Researcher: The binder covers a surface where a strand, the loop after it and a neighboring helix meet on a response regulator transcription factor from Eubacteriales.

The target sequence is MEISESGDKIGEKLLMLLNVQQRLVRVRGQVIELTAKEFDILALLLTHPKRVFTYELIMELVWNEDYTFYSKKAVSNHMSNLRKKLKVTPDALDYIKNIVGVGYKFEAL

The starting minibinder, 89 residues long, is ESELIRYLKQAEKIPEVTLGIEGEKLLVVILNYESGTEVYAFLEELSKEELQALKEAMKKQYARPHNPSRVQRGAAQYVIDVAEKMISQ

Structure prediction before any mutation:
């Protein structure tokens, strides 16, 4: 087990931290301001790594709404904003992979 | 007795769940305890005894009759599921 000093050094590299209780996200130590939907999407994907979530499933699980004609665009817009915010530096990891025509998954490695 | 187990036994408040990514390792459970200092633990580096203690602490946190958010329930269950899988290996 590593204690806080080691975690501080890890947090200075490529570490993304998501604190569920505080709804707080840090990327390489930098606090990232996310909307409620952006946070919920990130938390959903992170807790099911490598699982592809379809546009329909994201809409149901995050918005708790039925999928509609415009749902793909709504999900895509929020996802675009989320991915942009996670790029704290030009060489930041692309934590979220777009599976064109299907949905998204968390895959930073 | 490991420091993680000592922290978990001393916690009158439920440890906060923080998940993270470092290098090729996806899972980090960060325990924010009393001091305001975060304690990091990679789940894959924990002993079975430590995993069992963490699992029990997460269960206590979400066993109460309050209505935690979907995200909080999902994160807690994720940690429990990963711990159970690793203990069974």
């Amino acid at each position: 087990m590593e204690i806080s000093e080691s975690g501080d050094k890890i947090g200075e590299k490529l570490l993304m931290l998501l604190n569920v209780q505080q709804r707080l996200v840090r990327v390489r130590g930098q606090v990232i301001e996310l909307t409620a939907k952006e946070f919920d999407i990130l938390a959903l994907l992170l807790t099911h790594p490598k699982r592809v979530f379809t546009y329909e499933l994201i809409m149901e699980l995050v918005w708790n709404e039925d999928y509609t004609f415009y749902s793909k665009k709504a999900v895509s817009n929020h996802m675009s904003n989320l991915r942009k915010k996670l790029k704290v530096t030009p060489d930041a990891l692309d934590y979220i992979k777009n599976i064109v025509g299907v949905g998204y998954k968390f895959e930073a490695l | 007795e490991s420091e993680l187990i000592r922290y978990l036994k001393q916690a009158e408040k439920i440890p906060e769940v923080t998940l993270g990514i470092e290098g090729e390792k996806l899972l980090v459970v960060i325990l924010n305890y009393e001091s305001g200092t975060e304690v990091y633990a990679f789940l894959e580096e924990l002993s079975k005894e430590e995993l069992q203690a963490l699992k029990e602490a997460m269960k206590k946190q979400y066993a109460r009759p309050h209505n935690p958010s979907r995200v909080q329930r999902g994160a807690a269950q994720y940690v429990i599921d990963v711990a159970e899988k690793m203990i069974s290996q």

Modeller: All structures and outcomes here are computed, and none has been checked by experiment. Each variant is built on and compared with the best design so far, the reference. Residues belong to the binder unless marked as the target's.

Researcher: How does the first round go, with P68Y + A76I in a loop and helix 3?

Modeller: The pair is favored by the calculation and becomes the reference. Neither original residue has a steady target contact. Now Y68 rests against target Q21 and I76 grazes target V20, while Q72 gains a hydrogen bond to the target V20 backbone and contact with target R23. The larger side chains probably cover this target loop better, though neither can be credited alone.

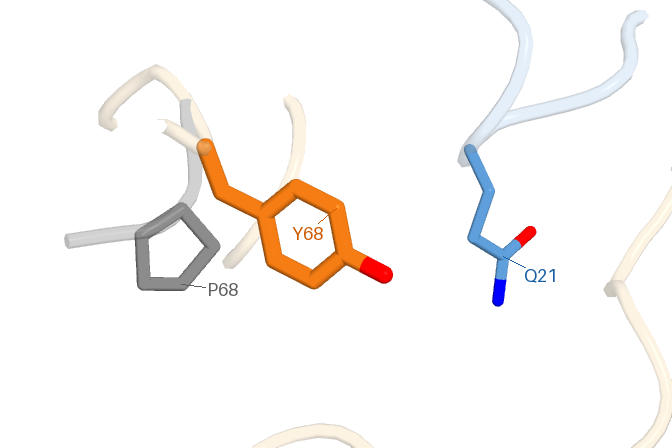
P68Y beside target Q21, with the old binder laid onto the new pose, the old side chain gray, the new one orange and target residues blue. In every panel, a dashed line is a polar contact in that particular model; a bond that most other predictions lack is treated as absent in the text.

Researcher: What about E22F + V71N, in strand 1 and helix 3?

Modeller: It ranks far lower, with no reliable binding arrangement. In the reference, E22 only brushes target K13, while V71 sits against target D40, A43 and L44. A polar amide may suit that largely nonpolar patch poorly, but the two effects cannot be separated.

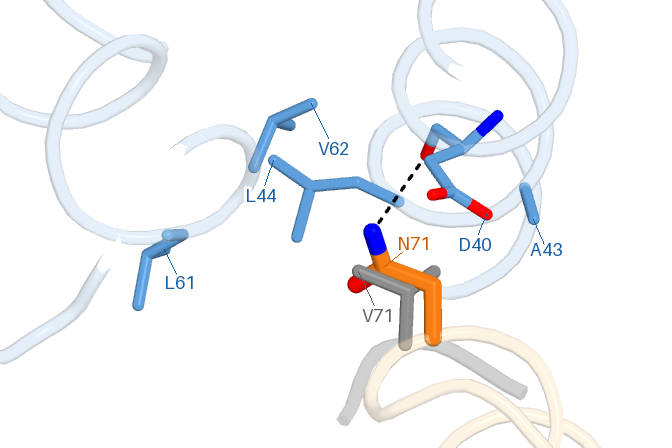
V71N with target D40, A43, L44, L61 and V62.

Researcher: And Y40L, in strand 3?

Modeller: That is predicted to be strongly deleterious. Y40 lies against target I10, and with leucine the binder's placement becomes uncertain. Leucine may lack the reach and flat surface of the ring.

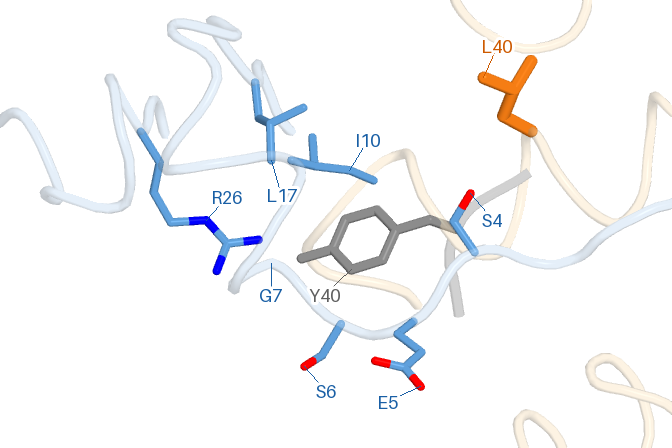
Y40L laid onto the earlier pose, near target G7, I10, L17 and R26.

Researcher: What does E16V do in strand 1?

Modeller: It is predicted to be neutral, so the reference stands. Hydrogen bonds to target N19 and Q22 give way to glancing contacts, and V17 loses its backbone bond to target V20. New packing, of E3 against target M1 and Q61 against target Q21, may compensate.

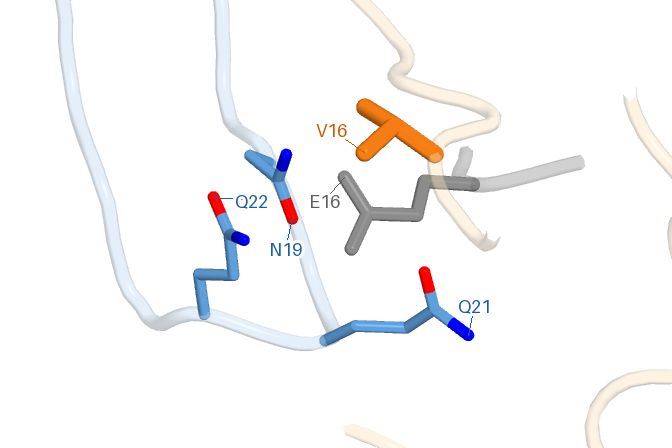
E16V with target N19, Q21 and Q22.

Researcher: How does Q61V fare, in helix 2?

Modeller: It ranks higher and is carried forward. Glutamine hydrogen-bonds to target Q21, whereas valine hardly reaches it, so the contacts do not explain the gain.

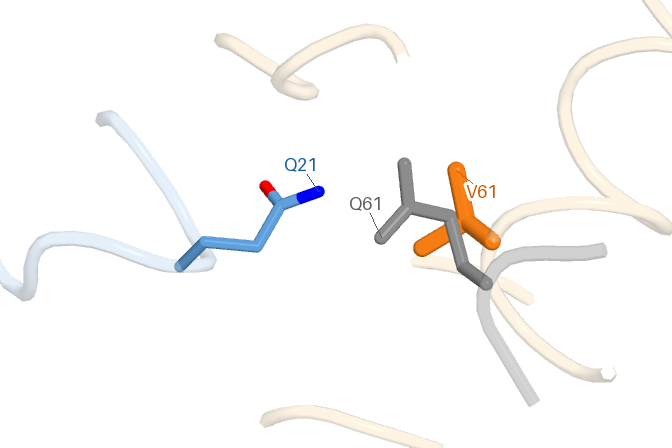
Q61V beside target Q21.

Researcher: And Q72W, in helix 3?

Modeller: The calculation strongly disfavors it. Tryptophan lies against target V20 and Q21 but loses glutamine's hydrogen bond to the target V20 backbone. I76 also loses contact with that valine, although E22 picks up target L14. The bulky ring probably disturbs the fit around the loop.

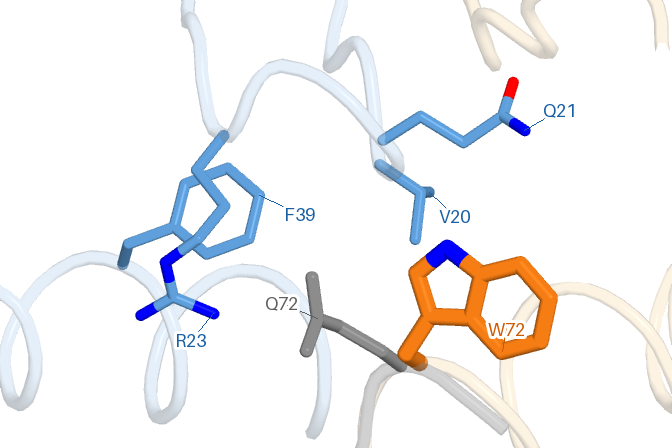
Q72W with target V20, Q21, R23 and F39.

Researcher: What happens with S69Q, in the loop before helix 3?

Modeller: It ranks lower. Serine lightly contacts target R23 and D40, while glutamine hydrogen-bonds to that arginine. The added bond leaves the decline unexplained.

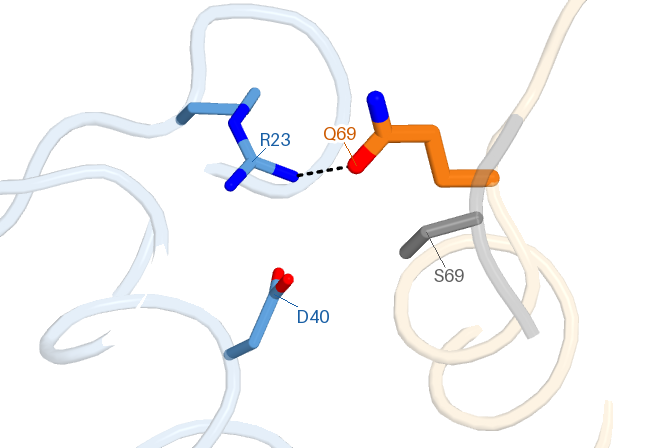
S69Q with target R23 and D40.

Researcher: What about V39F, in strand 3?

Modeller: It is strongly disfavored, and no dependable complex emerges. V39 has no persistent target contact in the reference, so lost contacts are no explanation. The larger ring might disrupt the binder's own packing.

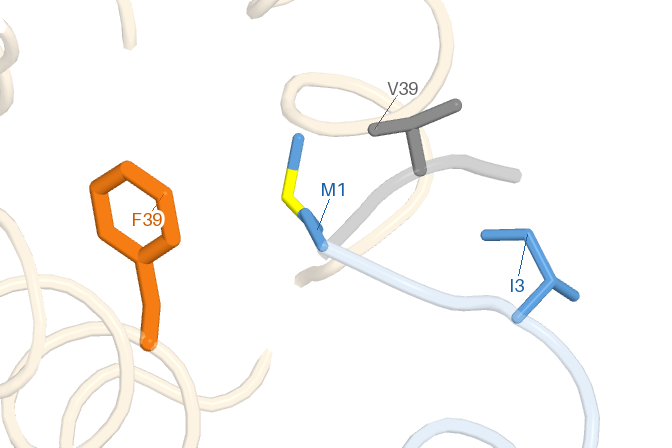
V39F laid onto the earlier pose, near target M1 and I3.

Researcher: And I21K, in strand 1?

Modeller: This ranks far lower, with no clear placement on the target. I21 makes backbone hydrogen bonds with target L15 and M16 and sets its side chain against target L46 and F106. Burying lysine's charge against those hydrophobic residues would likely be costly.

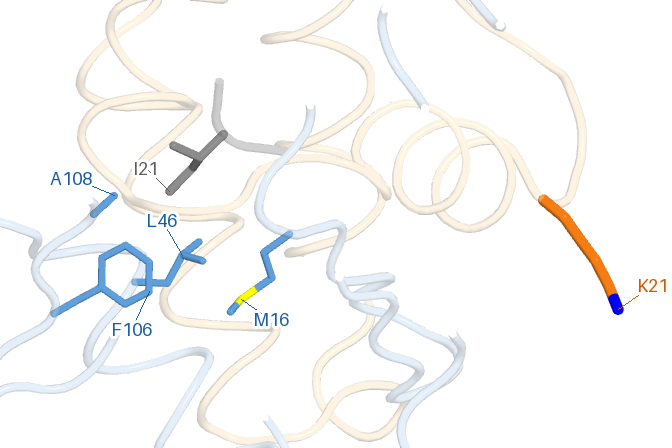
I21K laid onto the earlier pose, with target M16, L46, F106 and A108.

Researcher: How does V17I + Q72R do, in strand 1 and helix 3?

Modeller: The combination is predicted to be deleterious. Position 17 loses its backbone bond and packing with target V20, and P15 loses a backbone bond to target Q21. R72 keeps the bond to the target V20 backbone and reaches target F39, but brings positive charge close to target R23. Either substitution could be responsible, and new contacts from S69 to target D40 and V71 to target V62 apparently do not compensate.

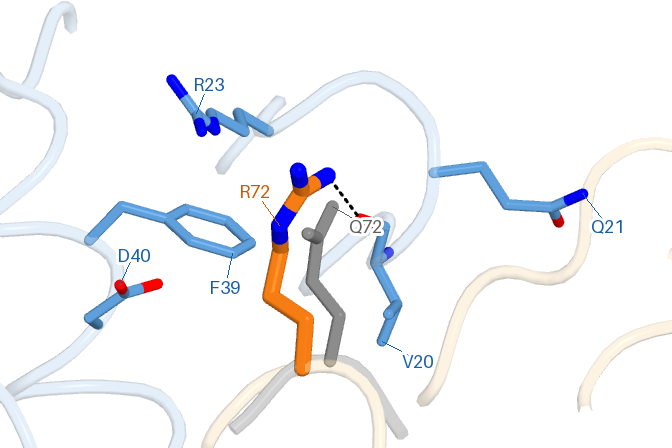
Q72R with target V20, Q21, R23, F39 and D40.

Researcher: What about E22W + G23N, where strand 1 runs into a loop?

Modeller: The ranking is about unchanged, and neither is kept. Glutamate's faint contacts with target K13 and L14 become firmer tryptophan packing against target K13 and L15, while position 23 loses its light touch on target L15 and A108. S69 gains a hydrogen bond to target R23. These changes may offset one another.

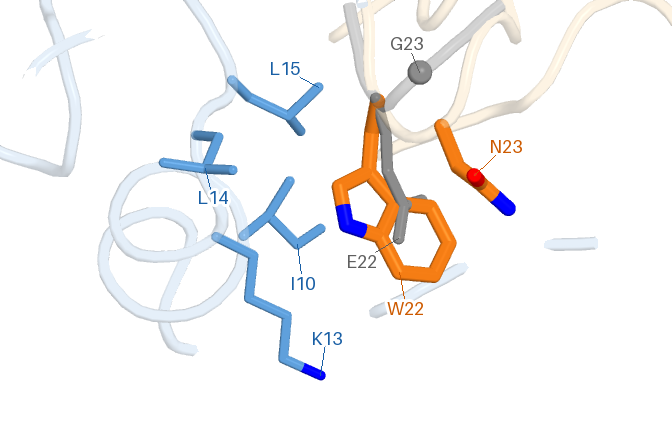
E22W + G23N with target I10, K13, L14 and L15.

Researcher: And L27M + V61R, in a loop and helix 2?

Modeller: That round is disfavored. Position 27 trades a marginal contact with target L14 for one with target I10. R61 leans more fully on target Q21 than valine does, but A75 loses target V20. That loss may matter, though it cannot be assigned to either substitution.

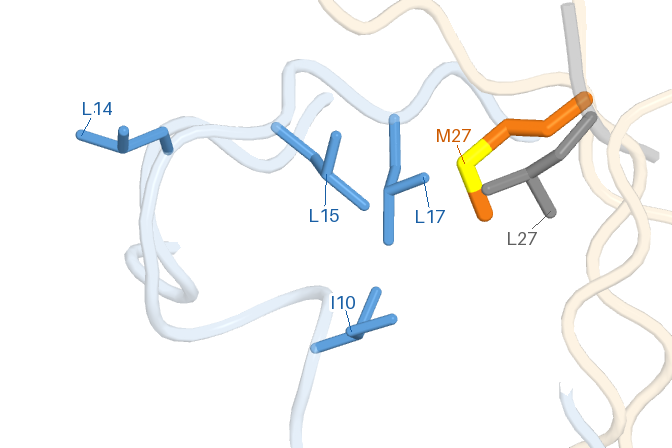
L27M with target I10, L14, L15 and L17.

Researcher: What does Q72D do?

Modeller: It ranks lower. Aspartate still touches target V20 and forms a salt bridge with target R23, but loses the backbone hydrogen bond and sits near negatively charged target D40. Y68 gains contact with target V20 as A75 loses it. With both charges nearby on the target, neutral glutamine plausibly fits better than aspartate or arginine.

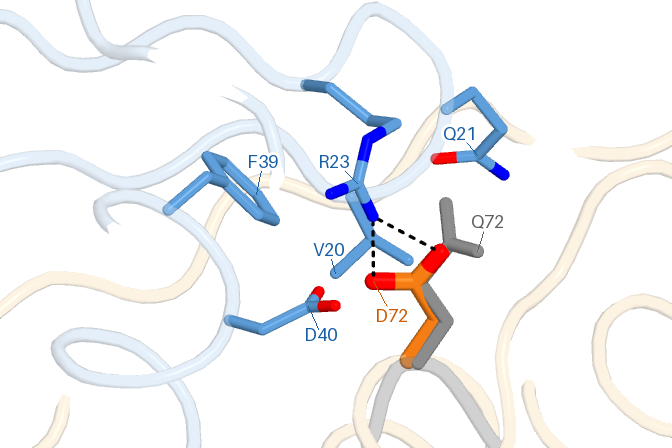
Q72D with target V20, Q21, R23, F39 and D40.

Researcher: How about I21P?

Modeller: It is predicted to be highly deleterious, leaving no trustworthy pose. Proline lacks an amide hydrogen and restricts the backbone, so it probably breaks the pairing with target L15 and M16. Like lysine, it is also a poor replacement for isoleucine against target L46 and F106.

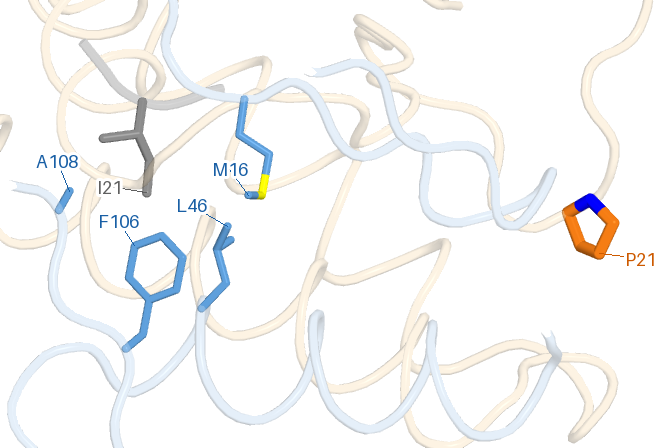
I21P laid onto the earlier pose, with target M16, L46, F106 and A108.

Researcher: And T18Y, in strand 1?

Modeller: It ranks about level with the reference and is not kept. Both side chains lie along target L17, L18 and N19, and tyrosine adds a hydrogen bond to the asparagine. S69 also bonds to target D40, and V71 reaches target V62. There seems to be room for a ring, but little benefit.

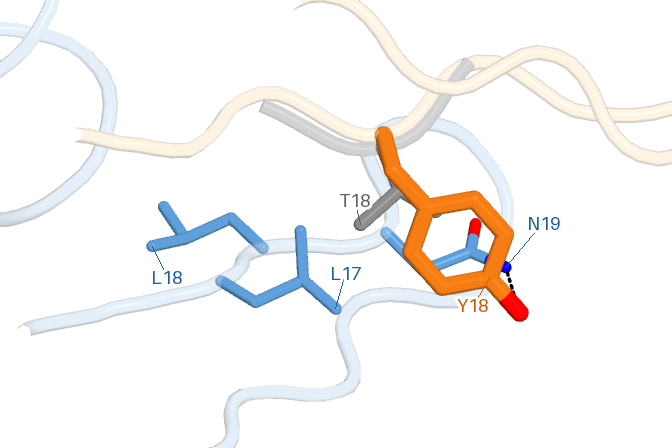
T18Y with target L17, L18 and N19.

Researcher: What happens with L19E + L27I, in strand 1 and a loop?

Modeller: The calculation heavily disfavors the pair and cannot place the binder reliably. L19 pairs its backbone with target L18 and nestles against target V20 and L46, whereas L27 only skims target L14. A charge at the hydrophobic site is the likelier cause, though it is not tested alone.

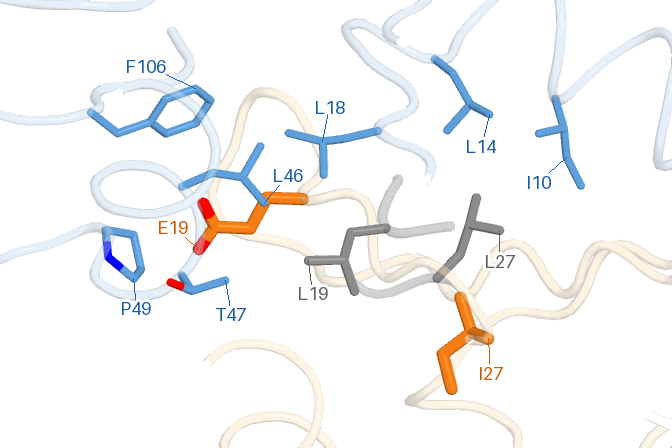
L19E + L27I laid onto the earlier pose, near target L14, L18, L46 and F106.

Researcher: And L27P, in that loop?

Modeller: It ranks far higher and becomes the reference. Proline gives up the slight contact with target L14 and makes no steady one of its own. Elsewhere, E16 gains packing against target Q21, E24 meets target P49 and S69 hydrogen-bonds to target R23, while P15 loses its backbone bond to target Q21. Proline may act indirectly, holding the loop in a useful shape.

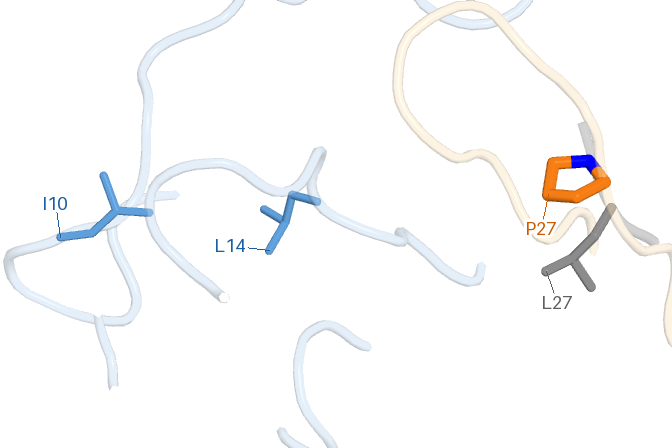
L27P with target I10 and L14.

Researcher: Which design ranks highest overall?

Modeller: The one carrying L27P + Q61V + P68Y + A76I, which ranks far above the start and has a confidently predicted interface.

Its sequence is ESELIRYLKQAEKIPEVTLGIEGEKLPVVILNYESGTEVYAFLEELSKEELQALKEAMKKVYARPHNYSRVQRGAIQYVIDVAEKMISQ

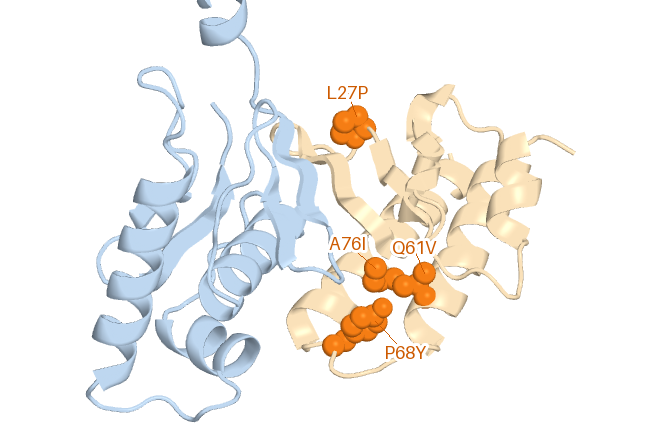
The final complex, with the target pale blue, the binder pale orange and side chains that differ from the start as orange spheres.

Researcher: So what does this target want from a binder?

Modeller: The predictions favor a strand that pairs with the target backbone, with V17, L19 and I21 bonding to target V20, L18 and M16 respectively. They favor hydrophobic side chains along it, most clearly I21 against target L46. Helix 3 adds nonpolar packing, with V71 against target A43 and L44, and A75 and I76 against target V20.

Around these, the predictions favor neutral Q72 bonding to the target V20 backbone, small S69 beside target R23 and D40, and Y68 against target Q21, though Y68 is assessed only together with I76. They also prefer P27, V39, Y40 and V61, even though none is a main contact in the final complex. Positions 16 and 18 appear more tolerant.

The predictions argue against charge or proline at 21, a bulky ring at 39 or 72, and charge at 72, and less directly against polar residues at 19 and 71. An extra hydrogen bond or salt bridge alone does not ensure better predicted binding.